How do you hold on to a surface that is mostly greasy but studded with charge? That is the problem posed by this site on a bacterial Rieske protein, a member of the family that carries a two-iron, two-sulfur cluster and passes electrons. The target's sequence may be a single domain of the whole protein.

Target, Rieske (2Fe-2S) protein: MQVPLINVQEIPAEGTKTVEFFGREVLVFMAEGNPRAIMNACLHIGGPLEQQGCEFVCQWHQAKYDVGTGKRTDGPAPKDARLMYIPTRVLDGVLTYVYGE

The target offers oily and aromatic side chains, among them Met1, Phe21, Phe22, Met39, Met84, Ile86, Tyr97 and Tyr99. Between them sit two arginines, Arg24 and Arg82. A partner has to cover the grease without burying charge unpaired, and has to find polar partners where the target's backbone is exposed.

The binder is a small helical protein of 90 residues, and its first two helices do most of the touching.

Starting binder, the first reference: QFNVEGRSFGFEDFMNAYFFVLAKNKKNGVSQDKISQAYDLIIYIGEMVLEGESVKEILKEIKKFAKKKGFDYKFLKDFFLDIAKELLNQ

A model of the two together, with the target as the first chain:
Amino acid sequence: MQVPLINVQEIPAEGTKTVEFFGREVLVFMAEGNPRAIMNACLHIGGPLEQQGCEFVCQWHQAKYDVGTGKRTDGPAPKDARLMYIPTRVLDGVLTYVYGE
Amino acid sequence: QFNVEGRSFGFEDFMNAYFFVLAKNKKNGVSQDKISQAYDLIIYIGEMVLEGESVKEILKEIKKFAKKKGFDYKFLKDFFLDIAKELLNQ
């Protein structure tokens, strides 16, 4: 299954861009030269995330997640909380949701 | 680790199956209200999945969640079981 998200050239070198994925917000960004995508939701009650350097920070209660590993580094959230990555590949210059292909 | 039928799956594998079941339901015409409930579900059960709670334990919590929120328990139960089914078919 393949669902296009965004042209890679539209992804900012720093920070995030929001795209729609089945009616919900997904954040797209560059990490270590690779395009990535996450649900815009913290595992601590679903608060929106903002990228601040090498961390994503929940805007409601300041839970922090490492951009590279996706794991929670600080703040309130379940101990093993992490970013919810969307499985993607770059296909013909487009960051694309992929499953089973 | 998510454990089902004697097999263990990492959180990344579970989330991949979650997104597939979500996408399939949306493509099959499931209402946006139900899709939103499935988004809220993963936030509610995500820690239990991370910590390796059993399918039976998670189903009990899904029932409580659906009752508390006024959500469709049958849909959420079937959605969660479809994730497990997708993982077992890998």
């Amino acid at each position: 299954m393949q669902v296009p998200l965004i042209n890679v050239q539209e992804i900012p070198a720093e920070g995030t861009k929001t795209v729609e994925f089945f009616g919900r917000e997904v954040l797209v960004f560059m990490a270590e030269g690779n395009p990535r995508a996450i649900m815009n939701a913290c595992l601590h009650i679903g608060g929106p995330l903002e990228q601040q350097g090498c961390e994503f920070v929940c805007q409601w209660h300041q839970a922090k997640y490492d951009v590279g590993t996706g794991k929670r580094t600080d703040g309130p959230a379940p101990k093993d909380a992490r970013l919810m990555y969307i499985p993607t590949r770059v296909l013909d210059g487009v960051l694309t949701y992929v499953y089973g292909e | 680790q998510f454990n089902v039928e004697g097999r263990s799956f990492g959180f990344e594998d579970f989330m991949n199956a979650y997104f597939f079941v979500l996408a399939k339901n949306k493509k099959n015409g499931v209402s946006q209200d139900k899709i939103s409930q499935a988004y809220d579900l993963i936030i509610y059960i995500g820690e239990m999945v991370l910590e390796g709670e059993s399918v039976k334990e998670i189903l009990k919590e899904i029932k409580k969640f659906a009752k508390k929120k006024g959500f469709d328990y049958k849909f959420l139960k079937d959605f969660f079981l479809d994730i497990a089914k997708e993982l077992l078919n890998q």

Nothing here was measured: the structures and the binding outcomes alike are computational predictions. Each variant is compared with the reference, which is the best design so far.

## F20Y

Phe20, on the binder's first helix, packs against the target's Met1 and Tyr99. Tyrosine keeps the ring and adds a hydroxyl. How would F20Y change the interaction with the target?

It likely wouldn't change it, by the prediction, and the reference stays as it is. Tyr20 still packs on the target's Tyr99, and its backbone hydrogen-bonds to Tyr97, but the packing on Met1 is gone. The retained ring probably explains why so little shifts.

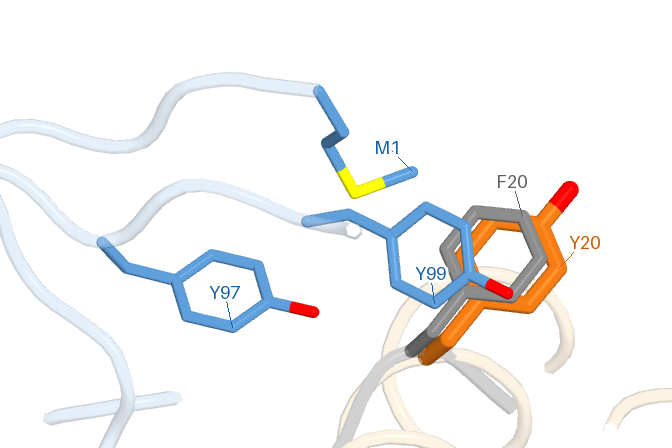
F20Y beside the target's Met1, Tyr97 and Tyr99, with the old side chain in gray, the new one in orange and the target's residues in blue. Each close-up shows one of several predicted models, with close polar atoms joined by dashes; only those that persist from model to model count as bonds in the text.

## I35P/I43K

Both changes fall on the binder's second helix. Ile35 only grazes the target's Phe22, while Ile43 packs on Ile45 and Gly46. True or false: relative to the reference, I35P/I43K would favor binding to the target.

False; it is predicted to disfavor binding, and by a large margin. The reference is kept. The model settles on no dependable arrangement, so there are no new contacts to read. Proline tends to disrupt a helix and lysine brings charge to an oily spot, so either could be responsible; the pair cannot say which.

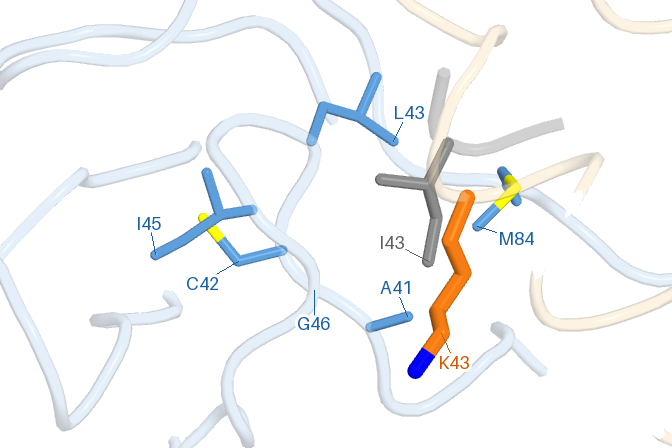
I43K beside the target's Ala41, Cys42, Leu43, Ile45, Gly46 and Met84.

## E12L/M15Y

On the first helix, the binder's Glu12 forms a salt bridge with the target's Arg82, and Met15 packs on Met84. Leucine and tyrosine take their places. Is the E12L/M15Y variant going to bind the target worse?

Yes, far worse, according to the prediction, so the reference carries on unchanged. The modelled complex is too uncertain to supply contacts. One likely cost is that leucine has no charge to offer Arg82, though the tyrosine may share the blame.

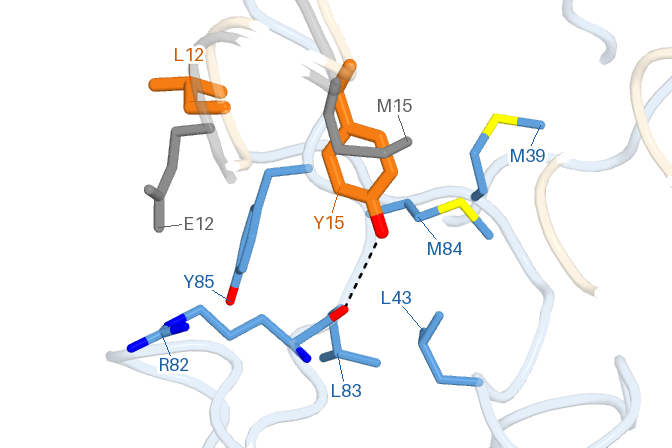
E12L and M15Y beside the target's Met39, Leu43, Arg82, Leu83, Met84 and Tyr85.

## G46R

The binder's Gly46, on helix 2, has no side chain and comes only lightly against the target's Leu43. Arginine is long and charged. Could you check whether G46R gives the target a stronger partner than the reference?

No, a weaker one is predicted, and the reference holds its place. No trustworthy pose emerges, so the cause has to be inferred: a large charged side chain probably fits poorly where there was only a hydrogen.

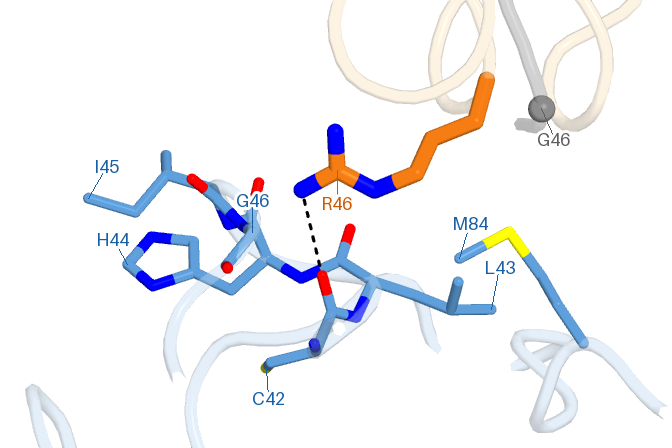
G46R beside the target's Cys42, Leu43, His44, Ile45, Gly46 and Met84.

## A23R/Y39V

The binder's Ala23, on helix 1, packs on the target's Met1 and Phe22. Tyr39, on helix 2, packs on Arg24 and Met39. One position receives a charge, and the other loses its ring. Does the A23R/Y39V variant hold on to the target more tightly?

Seemingly not; its predicted grip loosens severely, and the reference remains. The model gives no reliable view of the new side chains. Arginine against oily neighbors and valine in place of an aromatic ring are both plausible causes, and they arrive together.

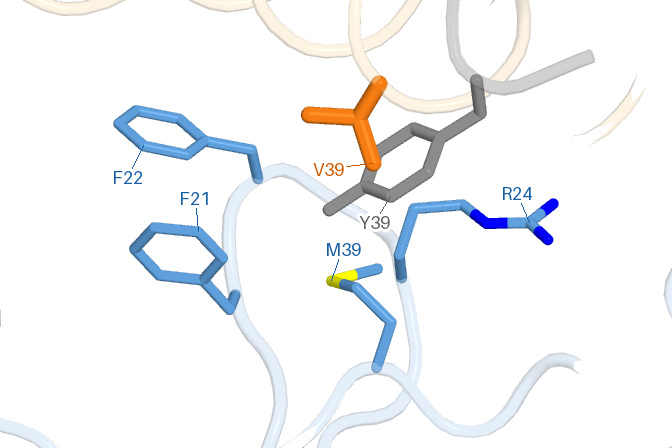
Y39V beside the target's Phe21, Phe22, Arg24 and Met39.

## Y39I/L50F

Position 39 comes up again: Tyr39 still packs on the target's Arg24 and Met39. Further along the same helix, the binder's Leu50 packs on Asp80 and Arg82. How would Y39I/L50F change the interaction with the target?

It would weaken it greatly, the prediction says, and the reference is not replaced. Once more the pose is too unsure to interpret. Isoleucine is oily but has no ring, which may matter beside Arg24, yet L50F could also contribute.

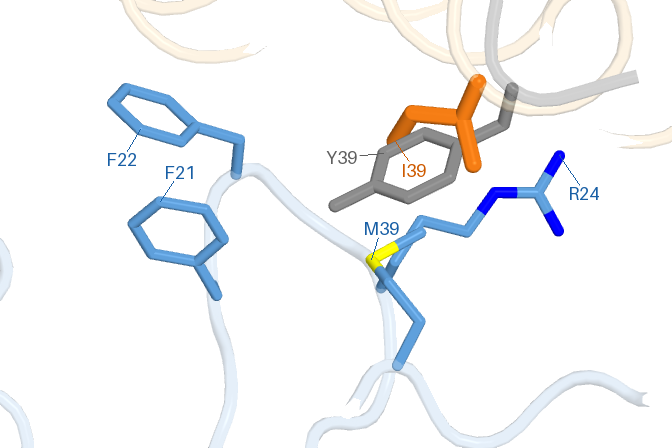
Y39I beside the target's Phe21, Phe22, Arg24 and Met39.

## Y39W

Now Tyr39 changes alone, and to a larger aromatic. The tyrosine's partners are the target's Arg24 and Met39. True or false: relative to the reference, Y39W would favor binding to the target.

True, and the predicted gain is large, so this variant becomes the new reference. Trp39 packs on the target's Phe21 and Val26 as well as Arg24 and Met39. Nearby, Leu22 now packs on Phe22, Ala23 on Tyr97 and Ile42 on Met39, while a hydrogen bond from Ser36 to Arg24 is lost. The likely reason is size: a broader ring system covers more of the mixed oily and charged surface.

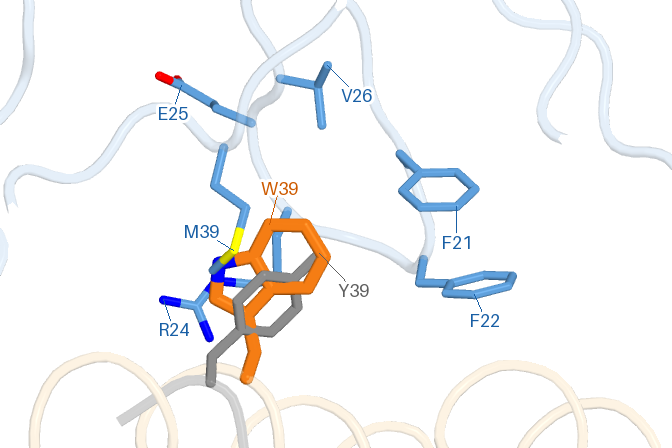
Y39W beside the target's Phe21, Phe22, Arg24, Glu25, Val26 and Met39.

## K24R/S36A

The binder's Lys24 has no steady contact with the target. Ser36 makes a hydrogen bond to the target's Arg24 through its backbone. Is the K24R/S36A variant going to bind the target worse?

No, about equally, as far as the prediction can tell, and the Trp39 design stays the reference. Arg24 of the binder is as idle as the lysine was, and Ala36 only brushes the target's Arg24. Ile42 loses Met84, and Ile43 trades Ile45 and Gly46 for Met39. The hydrogen bond at position 36 is apparently dispensable here, at least alongside K24R.

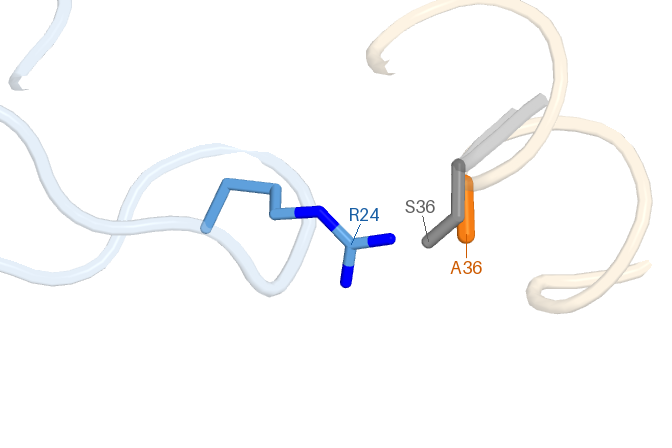
S36A beside the target's Arg24.

## Q32F

The binder's Gln32 uses its side chain to hydrogen-bond with the backbone of the target's Phe22. Phenylalanine cannot do that, though it could offer grease to a greasy neighbor. If you have time, could you check whether Q32F gives the target a stronger partner than the reference?

No, a much weaker one is predicted, and the reference stands. The new arrangement is not modelled with confidence. The simplest inference is that the backbone of Phe22 loses its polar partner.

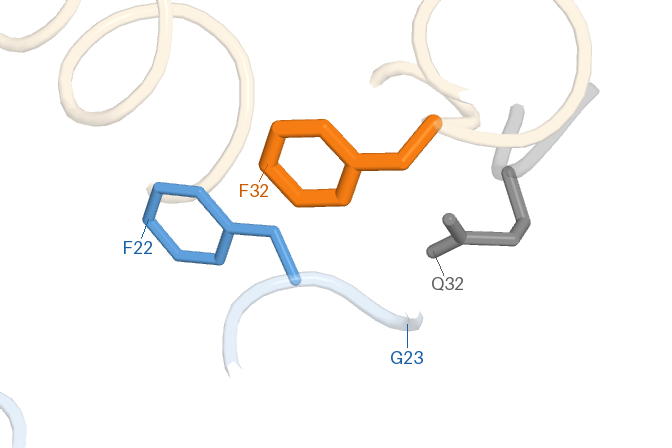
Q32F, laid onto the earlier design's pose, beside the target's Phe22 and Gly23.

## I43L/E47D

Both changes are gentle ones: leucine has the same oily character as isoleucine, and aspartate keeps glutamate's charge. Ile43 packs on the target's Ala41, Ile45 and Gly46, and Glu47 on Pro78. Does the I43L/E47D variant hold on to the target more tightly?

Seemingly not; its predicted grip stays similar, and the reference is retained. Leu43 keeps Ala41 and Gly46 but drops Ile45, and Asp47 still packs on Pro78. Preserved character at both positions probably accounts for the small effect.

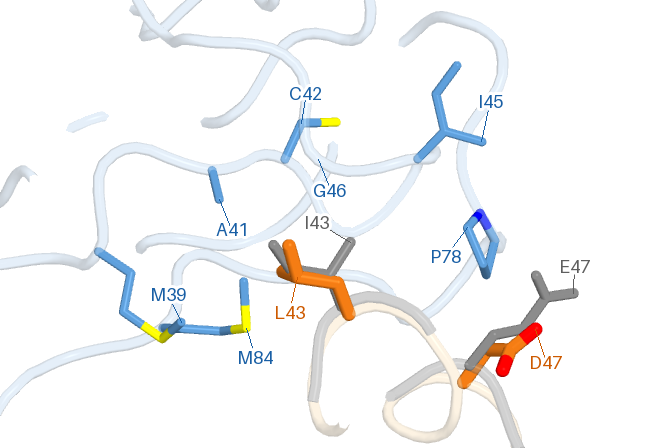
I43L and E47D beside the target's Met39, Ala41, Cys42, Ile45, Gly46, Pro78 and Met84.

## K26R

The binder's Lys26, on helix 1, packs on the target's Phe22. Arginine keeps the positive charge and the length. How would K26R change the interaction with the target?

It likely wouldn't change it, on the computed evidence, so the reference is unaltered. Arg26 still packs on Phe22. Elsewhere, Ile42 loses Met84, and Ile43 loses Ile45 and Gly46, with no visible penalty. Like has replaced like, which is probably the whole story.

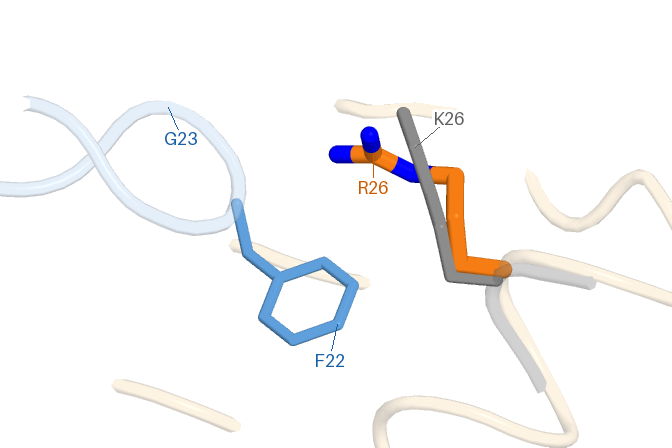
K26R beside the target's Phe22 and Gly23.

## Q32W

Back to Gln32, whose side chain hydrogen-bonds to the backbone of the target's Phe22. This time the replacement is tryptophan. True or false: relative to the reference, Q32W would favor binding to the target.

False; it is predicted to disfavor binding, and the reference remains in place. Here the pose can be read: Trp32 packs on the target's Phe22 and Gly23, but the side-chain hydrogen bond is gone. Ala23 also loses Tyr97, and Trp39 loses Val26. Extra ring contact seems not to repay the missing polar one.

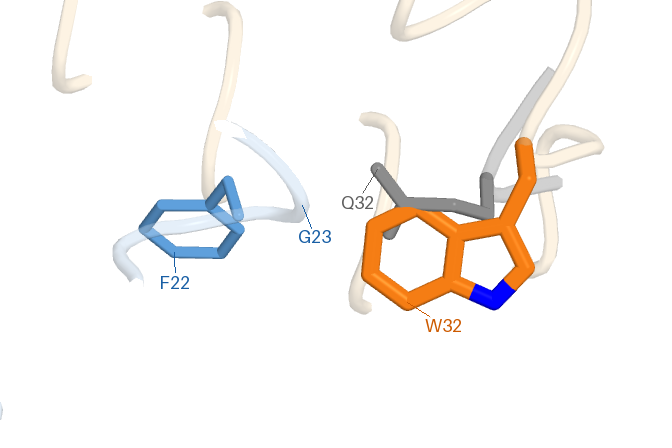
Q32W beside the target's Phe22 and Gly23.

## A23F/E47A

Ala23 now packs on the target's Met1, Phe22 and Tyr97, and Glu47 on Pro78. One change adds a ring, while the other removes a charge. Is the A23F/E47A variant going to bind the target worse?

No, better, the prediction says, and this variant becomes the reference. Phe23 packs on Met1, Val3 and Phe22, giving up Tyr97, while Ala47 still packs on Pro78. Phe20 picks up Met1, and both Ile35 and Trp39 now pack on Phe22. More oily surface against an oily patch is a fair guess at the reason, but the two changes are not separated.

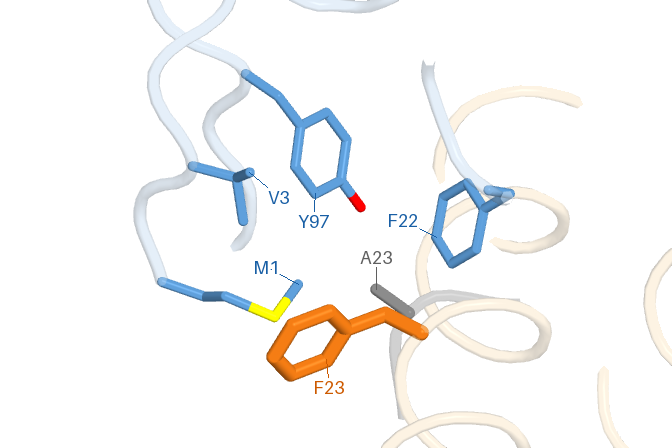
A23F beside the target's Met1, Val3, Phe22 and Tyr97.

## L22V

The binder's Leu22 packs on the target's Phe22. Valine is just as oily but smaller. Could you check whether L22V gives the target a stronger partner than the reference?

No, the model expects a weaker one, and the reference is kept. Val22 hardly reaches Phe22, and Ile35 loses its packing there too. Trp39 exchanges its packing on Phe22 for a hydrogen bond to that residue's backbone. The shorter side chain probably leaves the target's ring less well covered.

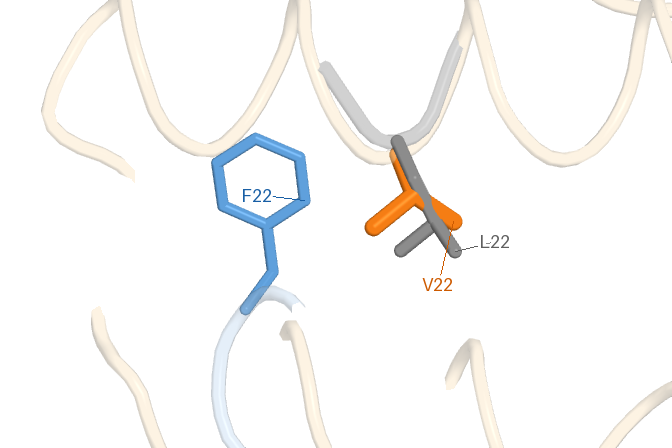
L22V beside the target's Phe22.

## L50K

The binder's Leu50 packs on the target's Asp80 and Arg82, one negative and one positive. Lysine might please the first and trouble the second. Does the L50K variant hold on to the target more tightly?

Seemingly not; its grip is predicted to loosen greatly, and the reference does not move. Lys50 sits close to Arg82, which carries the same charge, and Phe11 no longer packs on that arginine. Phe23 also loses Val3, and Lys26 loses Phe22. Repulsion between like charges is the likely reason.

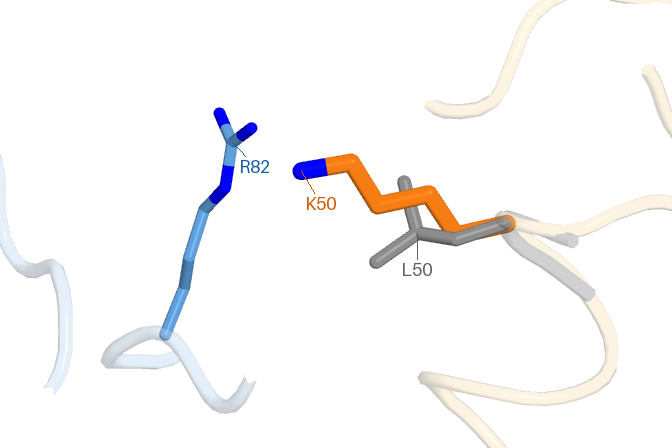
L50K beside the target's Arg82, with the old binder laid onto the new pose.

## N3E/F23A

This variant returns position 23 to alanine while keeping Ala47. Phe23 packs on the target's Met1, Val3 and Phe22; Asn3 has no steady contact. How would N3E/F23A change the interaction with the target?

It likely wouldn't change it, by the prediction, and the reference keeps Phe23. Ala23 packs on Met1 and Phe22 and regains Tyr97, while Glu3 touches nothing steadily. Phe20 and Ile35 lose some packing. One set of contacts may make up for the other, so Phe23 cannot safely be credited with the earlier gain.

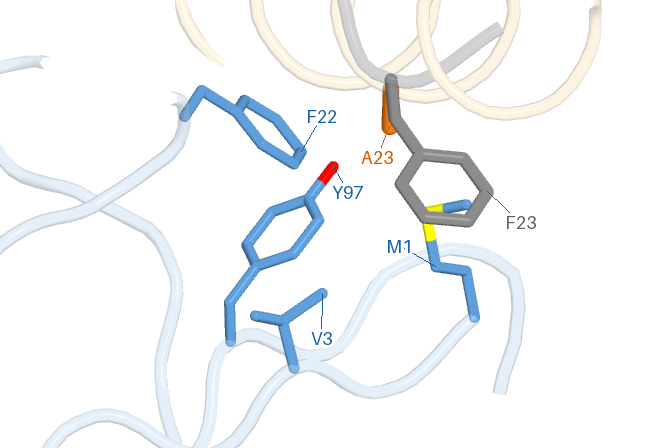
F23A beside the target's Met1, Val3, Phe22 and Tyr97.

## I35T/A47R

The binder's Ile35 packs on the target's Phe22, and Ala47 on Pro78. Threonine is more polar, and arginine is larger and charged. True or false: relative to the reference, I35T/A47R would favor binding to the target.

False; it would disfavor binding, the prediction holds, so the reference survives. Yet Thr35 still packs on Phe22 and Arg47 on Pro78. The only listed loss is Ile42 on Met84, which other variants lose at no apparent cost. The contacts do not explain this result, and the pair leaves the responsibility open.

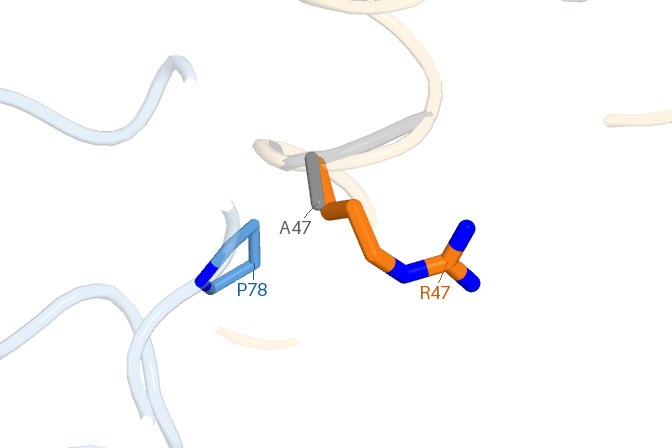
A47R beside the target's Pro78.

## W39G

What happens if the largest side chain at the interface is simply removed? Trp39 packs on the target's Phe21, Phe22, Arg24, Val26 and Met39. Is the W39G variant going to bind the target worse?

Yes, far worse, the model predicts, and the reference stays. Gly39 scarcely meets Arg24. Ile35 loses Phe22, and Ser36 loses its backbone hydrogen bond to Arg24. With no side chain at position 39, a broad patch of the target is probably left uncovered.

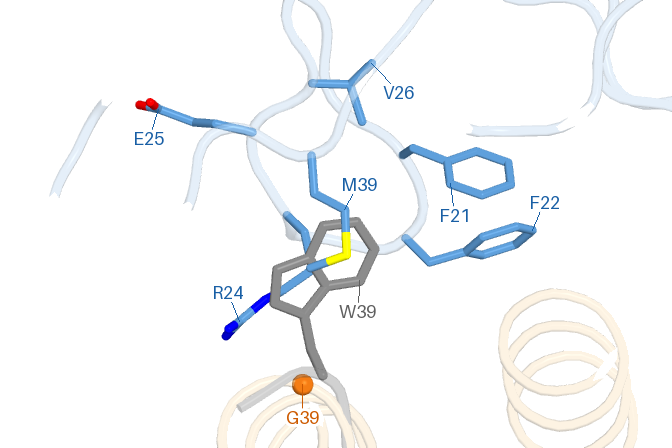
W39G beside the target's Phe21, Phe22, Arg24, Glu25, Val26 and Met39.

## G46Y

The binder's Gly46 still rests lightly near the target's Leu43. Tyrosine is bulky like arginine, but carries no charge. If you have time, could you check whether G46Y gives the target a stronger partner than the reference?

No, a weaker one is predicted, and the reference is unchanged. Tyr46 does pack on the target's Leu43, Ala81 and Met84. But Phe11 loses Arg82, Ile42 loses Met84, and Ile43 loses Gly46 of the target. The added bulk probably disturbs neighbors that were already well placed.

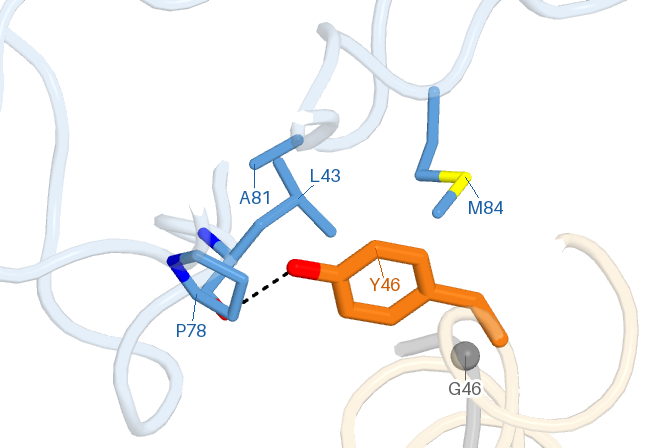
G46Y beside the target's Leu43, Pro78, Ala81 and Met84.

## What this target wants from a binder

The best design overall is the A23F/E47A variant built on Y39W. It differs from the starting binder at three positions, and its predicted advantage over that start is large.

Final binder: QFNVEGRSFGFEDFMNAYFFVLFKNKKNGVSQDKISQAWDLIIYIGAMVLEGESVKEILKEIKKFAKKKGFDYKFLKDFFLDIAKELLNQ

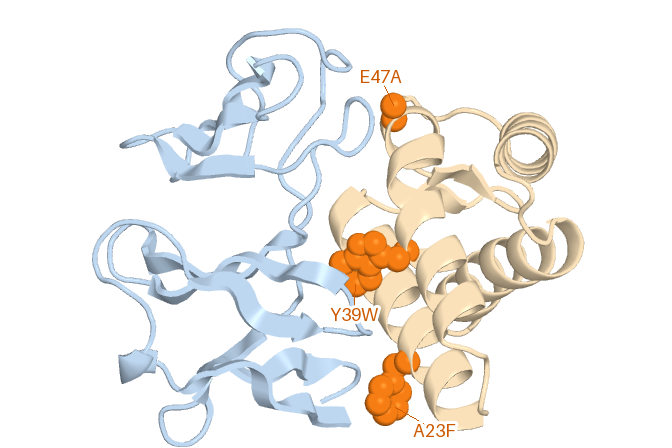
The whole final complex, with the target in pale blue, the binder in pale orange and the side chains that differ from the start as orange spheres.

What do the predictions favor? Above all, a large aromatic at position 39, where the binder meets the target's Phe21, Arg24 and Met39. Tryptophan surpasses tyrosine, and glycine fails badly; valine and isoleucine also fared badly, though each came with a second change.

Position 32 favors a polar side chain that can reach the backbone of the target's Phe22. Both aromatics tried there lose ground. Position 22 favors leucine over the smaller valine against that same Phe22, and position 26 accepts either lysine or arginine.

Position 50 favors an oily leucine near Arg82, and a positive charge there is best avoided. Glu12 pairs with the same arginine and looks worth keeping, although it was only changed together with Met15. Position 46 favors glycine: neither a charged nor an uncharged bulky side chain helps.

Other positions are more forgiving or less certain. Position 20 accepts phenylalanine or tyrosine. Position 23 seems to tolerate alanine or phenylalanine, while arginine there appeared only in a failing pair. Position 43 tolerates leucine in a paired change, and lysine is suspect. At position 47, alanine belongs to the best design, but its own share of the gain is unknown.

The broader lesson is to match character before adding contact. The predictions favor broad rings and oily side chains over the target's grease, polar groups where its backbone is open, and no positive charge beside its arginines. A new contact helps only if it doesn't cost the neighbors theirs.